# Antibody substitutions against a Bacillus RNase A-like domain

The target was an RNase A-like domain from a Bacillus protein, and the site was a patch of arginine-bearing loops bordered by helix and strand. The binder was an antibody Fv with a heavy chain (HC) and a light chain (LC). All structures and binding outcomes here came from computation, and none was measured.

Target sequence: VPGGGLGAHEARGGHLLERHVGKTDEELLQRLESDTRITGASTFTDRATAENIANNVLNNPRNQELIQNWLNNSRNNRPLALPYSGNEIIGRGIQRGSTTIEEMTNAKIILKKDANGKFILTGYPN

Starting Fv: VH: EVQLLESGGGVVQPGGSLRLSCAASGFTSKNSNENWVRQAPGRGLEWVSAITSIGGSTYYADSVKGRFTISRDNSKNTLYLQMNSLRAEDTAVYYCAKYKAFDLGYEDVLAIAYWGQGTLVTVSS VL: DIVMTQSPLSLPVTPGEPASISCRSSQSLLALLGYDDVDWYLQKPGQSPQLLIYLNDYRASGVPDRFSGSGSGTDFTLKISRVEAEDVGVYYCMQGFRNPYTFGQGTRLEIK

Structure prediction before any mutation:
């Protein structure tokens, strides 16, 4: 994963590993109860899966162009969302209002920028 | 189109009971936590109670705990507030309120954006 | 409970001039995704509340760009760059960070 791996991004203030890797069904439900702003809670199956998805997203040439444009826009300090679409199960989650944990094949990787460049703020299957 | 309609308000003596209803249309039953918010005449807004759509967890303001019970009938898409042991300070317009999803560009977030017209509860001897 | 304190409670304004409403929370509202968990509502005379600003600085759909939110942590501000007659009403901040959700006392904006 570019930028020194998911651990390096986490050290900069990201929370992909903390929130979205290897979570139990009970932890997903608890997160929905405690955070009224989120529309769902999800987890990558394991760290290896999360690293593979982040690596795929960040090395995609179209995404690299989007990232460069976003970095060059000094007036846009909002996070950048980069989608992943796949055919294999990479995690699971639950949407608010549902009683069913669902298997997931898609994901998002969310970047944040600061004076020191960019880092992975978060990412999750969806 | 999302619509919320409260009913069941009225005049009741102290110590009495009322049951408020909020009928929702244009929603799916799966989408959001639901709230009661009240406003005493000439006063500010006060959150009263909420119920989650998952597990049916309930939350109450301290001023109503033990006297009010929030519930939901998902088959009728209707939210209820059972109010017991009513006091003069419970006199207010009662609103039901629901979350709307907003697209931040990088994820969806919820904020309370759907409100009914309110139903007046008057507790008077 | 998180206490939300608004000032001023009454705000007479000349049309065309700016207005600013302060809201202070008894504890930080900064969520882990870096947003402050405060929403702003307007209640026009005889109407239900309407959402103006969510998560401190995001305008709800249909809200004019003369409305903006700012601040962080415990100190938040709603600004109206040029007050119009239709802006009359009571403004509330609300924290959505922790149950029980709480509102500020309200700020009544009036045309003088």
């Amino acid at each position: 994963v570019p930028g020194g791996g998911l651990g390096a991004h986490e050290a900069r203030g990201g929370h992909l590993l903390e929130r979205h890797v290897g979570k139990t069904d009970e932890e997903l439900l608890q997160r929905l109860e405690s955070d009224t702003r989120i529309t769902g809670a999800s987890t990558f199956t394991d760290r290896a899966t999360a690293e593979n998805i982040a690596n795929n997203v960040l090395n995609n040439p179209r995404n690299q162009e989007l990232i460069q444009n976003w970095l060059n826009n000094s007036r846009n300090n909002r996070p950048l969302a980069l989608p992943y679409s796949g055919n294999e199960i990479i995690g699971r989650g639950i949407q608010r209002g549902s009683t069913t944990i669902e298997e997931m094949t898609n994901a998002k990787i969310i970047l944040k920028k600061d004076a020191n460049g960019k880092f992975i703020l978060t990412g999750y299957p969806n | 189109e999302v619509q919320l309609l409260e009913s069941g308000g009225g005049v009741v003596q102290p110590g009495g009971s009322l049951r408020l209803s909020c009928a929702a249309s244009g929603f799916t039953s799966k989408n959001s936590n639901e709230n009661w918010v009240r406003q005493a005449p000439g006063r500010g807004l006060e959150w009263v109670s909420a119920i989650t759509s998952i597990g049916g967890s309930t939350y109450y303001a301290d001023s109503v705990k033990g006297r009010f019970t929030i519930s939901r009938d998902n088959s009728k898409n209707t939210l209820y507030l059972q109010m017991n042991s009513l006091r003069a300070e419970d006199t207010a317009v009662y609103y039901c309120a629901k979350y709307k999803a907003f697209d931040l560009g990088y994820e969806d977030v919820l904020a309370i954006a759907y409100w009914g017209q309110g139903t007046l509860v008057t507790v008077s001897s | 409970d998180i206490v939300m304190t608004q000032s001023p409670l009454s705000l007479p304004v000349t049309p065309g001039e700016p207005a600013s409403i302060s809201c202070r929370s008894s504890q930080s509202l900064l969520a882990l995704l870096g947003y402050d968990d405060v929403d702003w509502y307007l209640q026009k005379p005889g109407q239900s509340p309407q959402l103006l600003i969510y998560l401190n600085d995001y305008r709800a759909s249909g809200v004019p760009d003369r409305f903006s939110g700012s601040g962080s942590g415990t100190d938040f501000t709603l600004k109206i760059s040029r007050v119009e007659a239709e802006d009359v009403g009571v403004y509330y901040c609300m924290q959505g960070f922790r149950n029980p959700y709480t509102f500020g006392q309200g700020t009544r904006l009036e045309i003088k």

Numbering runs sequentially along each chain, rather than by an antibody scheme, and residues without an HC or LC label belong to the target.

In the starting model, CDR-H2 hydrogen-bonded to E33 on a target helix, while CDR-H3 reached from R37 to the strands bearing A81, I110 and Y124. Several LC side chains also gathered around R37. Each mutant was built on the best design so far, called the reference, and compared with it.

## The R37 loop and CDR-H3

Against the reference, LC D39→L lost on predicted binding. This CDR-L1 aspartate had formed a salt bridge with R37, and the mutant could not be placed on the target with confidence. Leucine is similar in size but uncharged, so it probably left the arginine short of a partner.

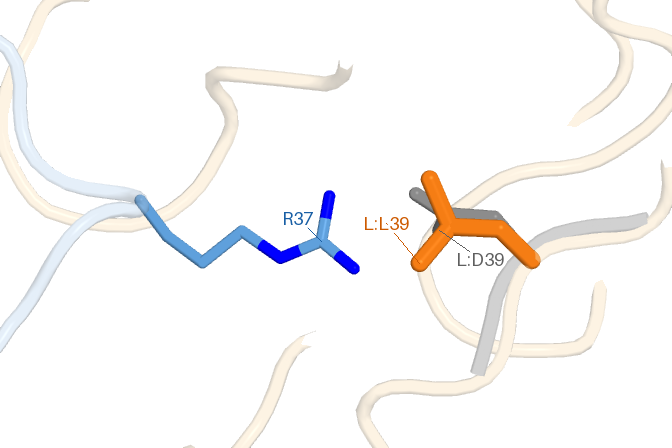
LC D39→L beside target R37, with the old side chain in gray, the new one in orange and the target in blue. Here and below, any dashes link polar atoms that lie close in one sampled model; only those that persist from model to model count as bonds in the text.

The HC Y106→L mutant was predicted to lose affinity. The CDR-H3 tyrosine had rested against P79, A81 and I110, with a backbone hydrogen bond to Y124. With leucine, no reliable pose emerged. A broad, flat ring may cover this patch better than a shorter, branched side chain.

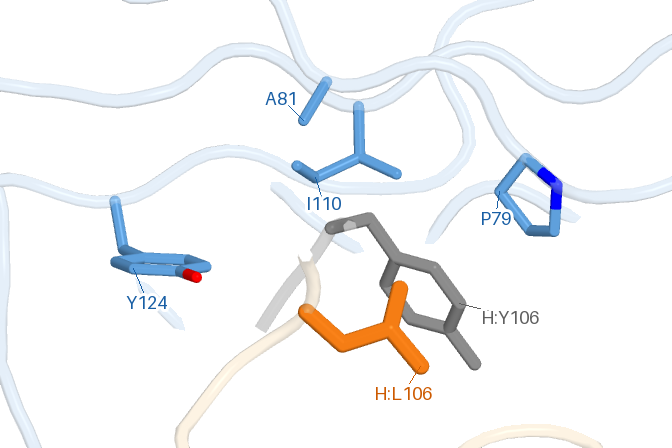
HC Y106→L with target P79, A81, I110 and Y124.

HC Y99→D underperformed the reference in predicted binding. This tyrosine, at the base of CDR-H3, had only grazed T36, yet the mutant had no dependable docking position. So faint a contact hardly explains the loss, and the ring may instead have supported the antibody's own loops.

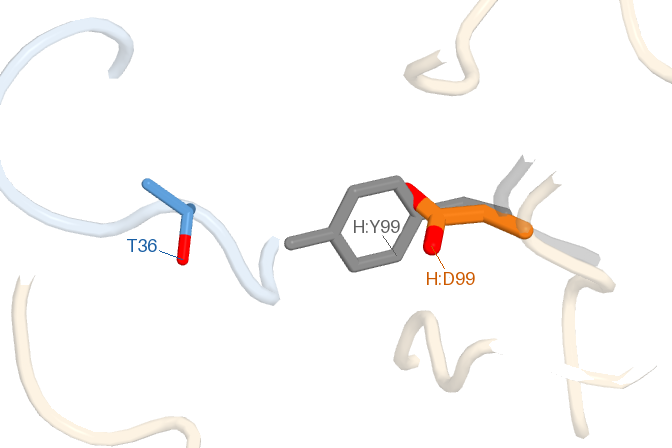
HC Y99→D near target T36.

Carrying LC D39→G, the binder was expected to attach less firmly. Glycine removed the side chain that paired with R37, and the pose again became uncertain. With both a greasy replacement and a minimal one faring poorly, the missing carboxylate was the likeliest common cause.

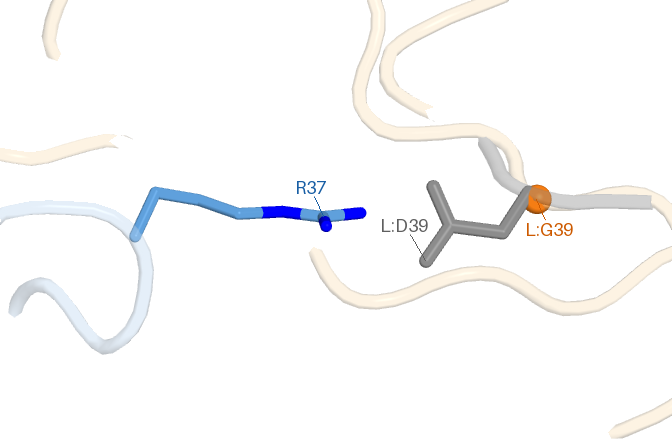
LC D39→G next to target R37.

LC L55→E was predicted to bind less well than the reference. The CDR-L2 leucine had lain against R37, and glutamate yielded no trustworthy complex. An acid beside an arginine sounds attractive, but LC D37 and LC D39 already supplied negative charge there. Another probably crowded like charges while removing a nonpolar contact. The starting design remained the reference.

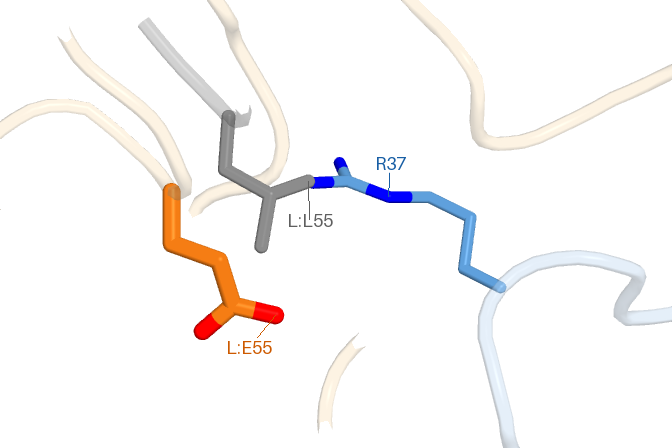
LC L55→E alongside target R37.

## The R96–G97 loop

The HC I54→T mutant was predicted to gain affinity and became the reference. Isoleucine at this CDR-H2 position had touched G97, and so did threonine, so the contacts did not explain the gain. Threonine keeps the branched shape but is smaller and has a hydroxyl, which may suit the exposed backbone of a glycine loop.

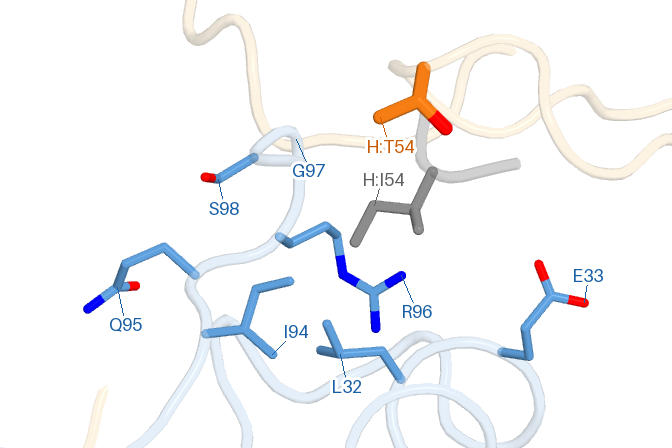
HC I54→T among target L32, E33, R96, G97 and their neighbors.

HC S32→I fell far below the reference in predicted binding. The CDR-H1 serine had made no consistent contact with the target, but replacing it left the pose unresolved. Isoleucine branches close to the backbone, and that bulk may have disturbed the shape of the loop.

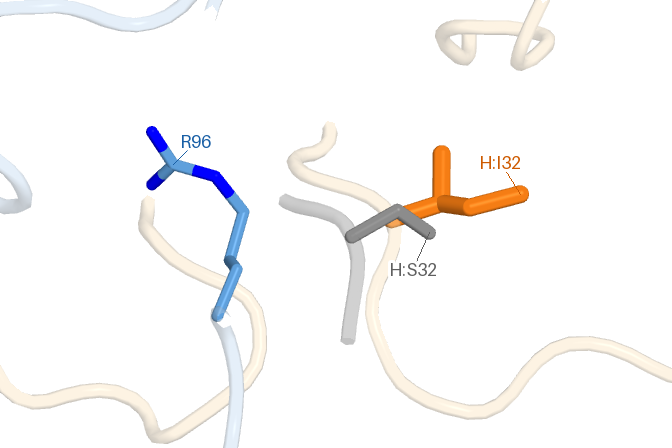
HC S32→I near target R96.

With HC S32→Y, the binder was expected to hold the target more firmly, and this mutant took over as the reference. Tyrosine lay against R96, which serine had not steadily reached. Aromatic rings pair well with arginine's flat, charged end. Since tyrosine is larger than isoleucine, shape and reach seemed to matter more here than size alone.

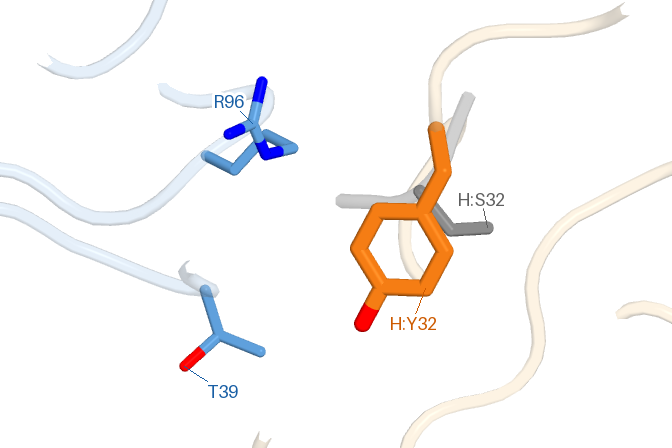
HC S32→Y with target T39 and R96.

## Around E33, T36 and R37

Against the reference, HC T52→I/LC D37→S roughly tied on predicted binding, and the pair was not kept. In CDR-H2, HC T52 had by now only brushed E33, and isoleucine made similarly faint contacts with E33, T36 and R96. In CDR-L1, serine exchanged the aspartate's salt bridge to R37 for a hydrogen bond. HC Y99 also settled against T36. The substitutions could each have been neutral or could have offset one another.

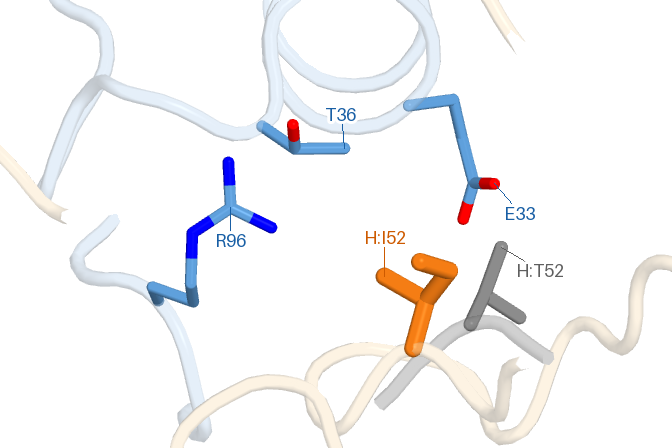
HC T52→I with target E33, T36 and R96.

The LC D37→S/LC Y101→F mutant was predicted to gain affinity, and both substitutions entered the reference. Serine again hydrogen-bonded to R37. In CDR-L3, phenylalanine gave up tyrosine's hydrogen bond to T36 but kept a ring against it. Neither substitution was tested alone, so the credit could not be divided. Together they suggested that these two polar interactions could be relaxed while LC D39 still paired with R37.

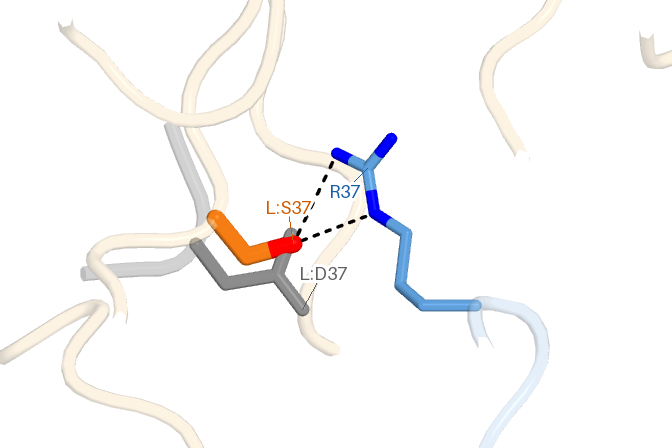
LC D37→S beside target R37.

## Heavy-chain loops along the helix and strands

HC N31→T roughly matched the reference in predicted binding and was not adopted. Asparagine and threonine both skimmed R96 and G97 from CDR-H1, although HC T54 lost its contact with G97 in the mutant. This peripheral position seemed to accept either small polar residue.

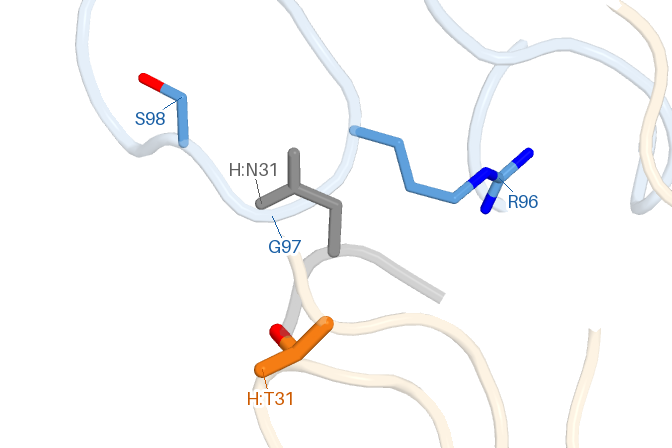
HC N31→T near target R96, G97 and S98.

Carrying HC Y106→L/LC G96→A, the binder was expected to attach much less firmly. Leucine retained tyrosine's contacts with P79 and I110 and added a backbone hydrogen bond to Y124. In CDR-L3, alanine touched T36 and R37 as lightly as glycine had. These contacts did not account for the large drop. The earlier result for HC Y106→L made it a suspect, but the alanine could also have contributed.

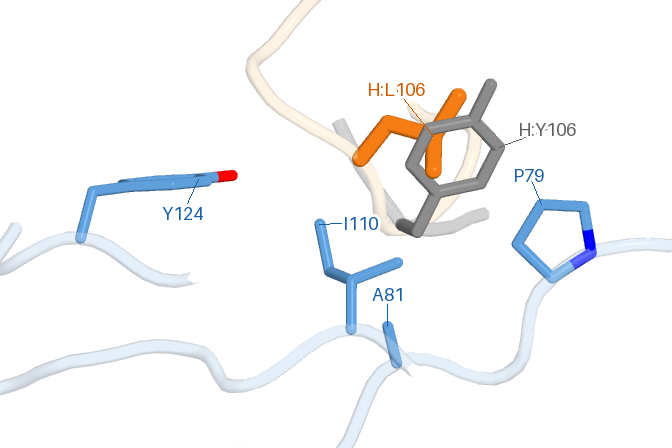
HC Y106→L with target P79, A81, I110 and Y124.

HC G55→R won on predicted binding by a wide margin, and it became the reference. The CDR-H2 glycine had no steady hold on the target. Arginine reached along the helix, forming a salt bridge with E26, lying against L29 and E33, and making a backbone hydrogen bond with E33. Its long nonpolar stem and positive tip probably suited this mix of leucine and glutamates.

The neighbors shifted too. HC T52 now pressed against E33 and hydrogen-bonded to it, while HC T54 traded simple contact with G97 for a hydrogen bond to its backbone.

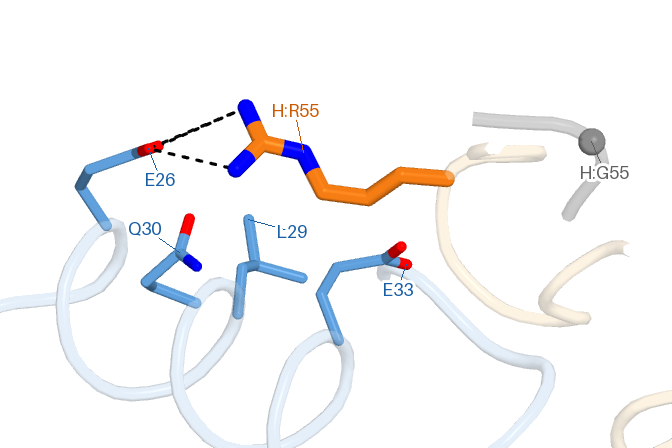
HC G55→R with target E26, L29, Q30 and E33.

The HC Y106→N mutant was predicted to lose a great deal of affinity. In the reference, tyrosine lay against P79 and made a backbone hydrogen bond with K108. Asparagine made neither contact and touched A81 instead, and HC T54 also lost its bond to G97. With both leucine and asparagine falling short, the large ring appeared to be what this patch needed.

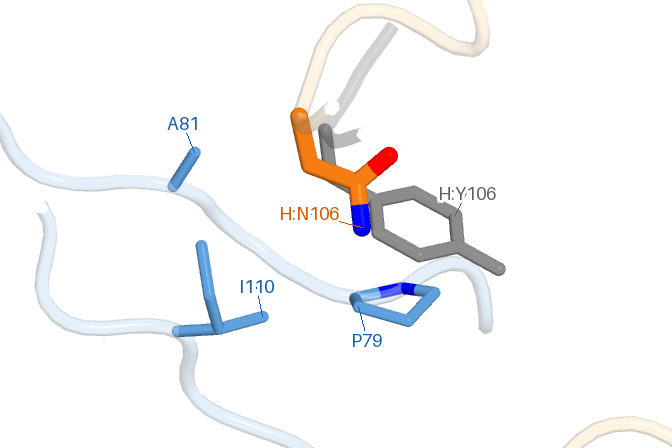
HC Y106→N with target P79, A81 and I110.

HC T54→I, a return to the starting residue, underperformed the reference in predicted binding. Isoleucine leaned against target L32 and could not make threonine's hydrogen bond to the G97 backbone. HC D108 gained a contact with T39, which evidently did not compensate. Threonine had now been favored in two backgrounds, consistent with a preference for a small polar side chain.

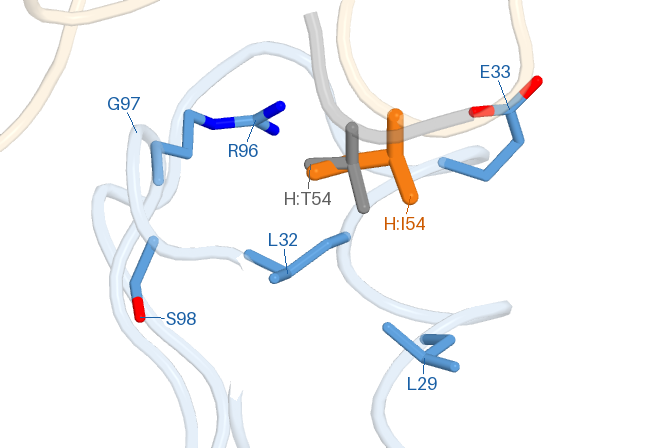
HC T54→I among target L29, L32, E33, R96, G97 and S98.

## What the target wanted from a binder

The best design overall carried HC S32→Y/I54→T/G55→R and LC D37→S/Y101→F. It was predicted to bind far better than the starting Fv, with a confidently modelled interface.

Final Fv: VH: EVQLLESGGGVVQPGGSLRLSCAASGFTSKNYNENWVRQAPGRGLEWVSAITSTRGSTYYADSVKGRFTISRDNSKNTLYLQMNSLRAEDTAVYYCAKYKAFDLGYEDVLAIAYWGQGTLVTVSS VL: DIVMTQSPLSLPVTPGEPASISCRSSQSLLALLGYDSVDWYLQKPGQSPQLLIYLNDYRASGVPDRFSGSGSGTDFTLKISRVEAEDVGVYYCMQGFRNPFTFGQGTRLEIK

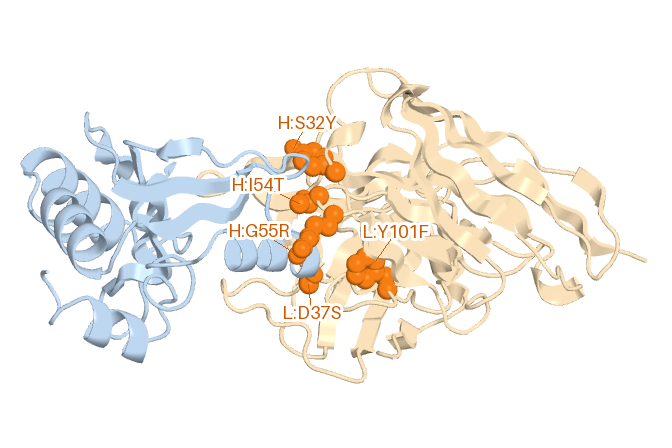
The whole final complex, with the target in pale blue, the binder in pale orange and the side chains that differ from the start as orange spheres.

The predictions favored surrounding R37 with mixed chemistry: an acid at LC D39, a nonpolar side chain at LC L55, and backbone hydrogen bonds from HC L110, which was never varied. A small hydrogen-bonding residue at LC S37 and a plain ring against T36 at LC F101 were favored as a pair.

On the helix, the models preferred a long, positive side chain at HC R55 to span L29 and reach E26, with the hydroxyls of HC T52 and HC S57 meeting E33. Beside the R96–G97 loop, they favored an aromatic ring at HC Y32 and a small hydroxyl-bearing residue at HC T54. Against P79, they preferred the full ring of HC Y106.

The predictions argued against removing the acid at LC D39, adding one at LC L55 or HC Y99, putting isoleucine at HC position 32 or 54, and shrinking HC Y106 to leucine or asparagine.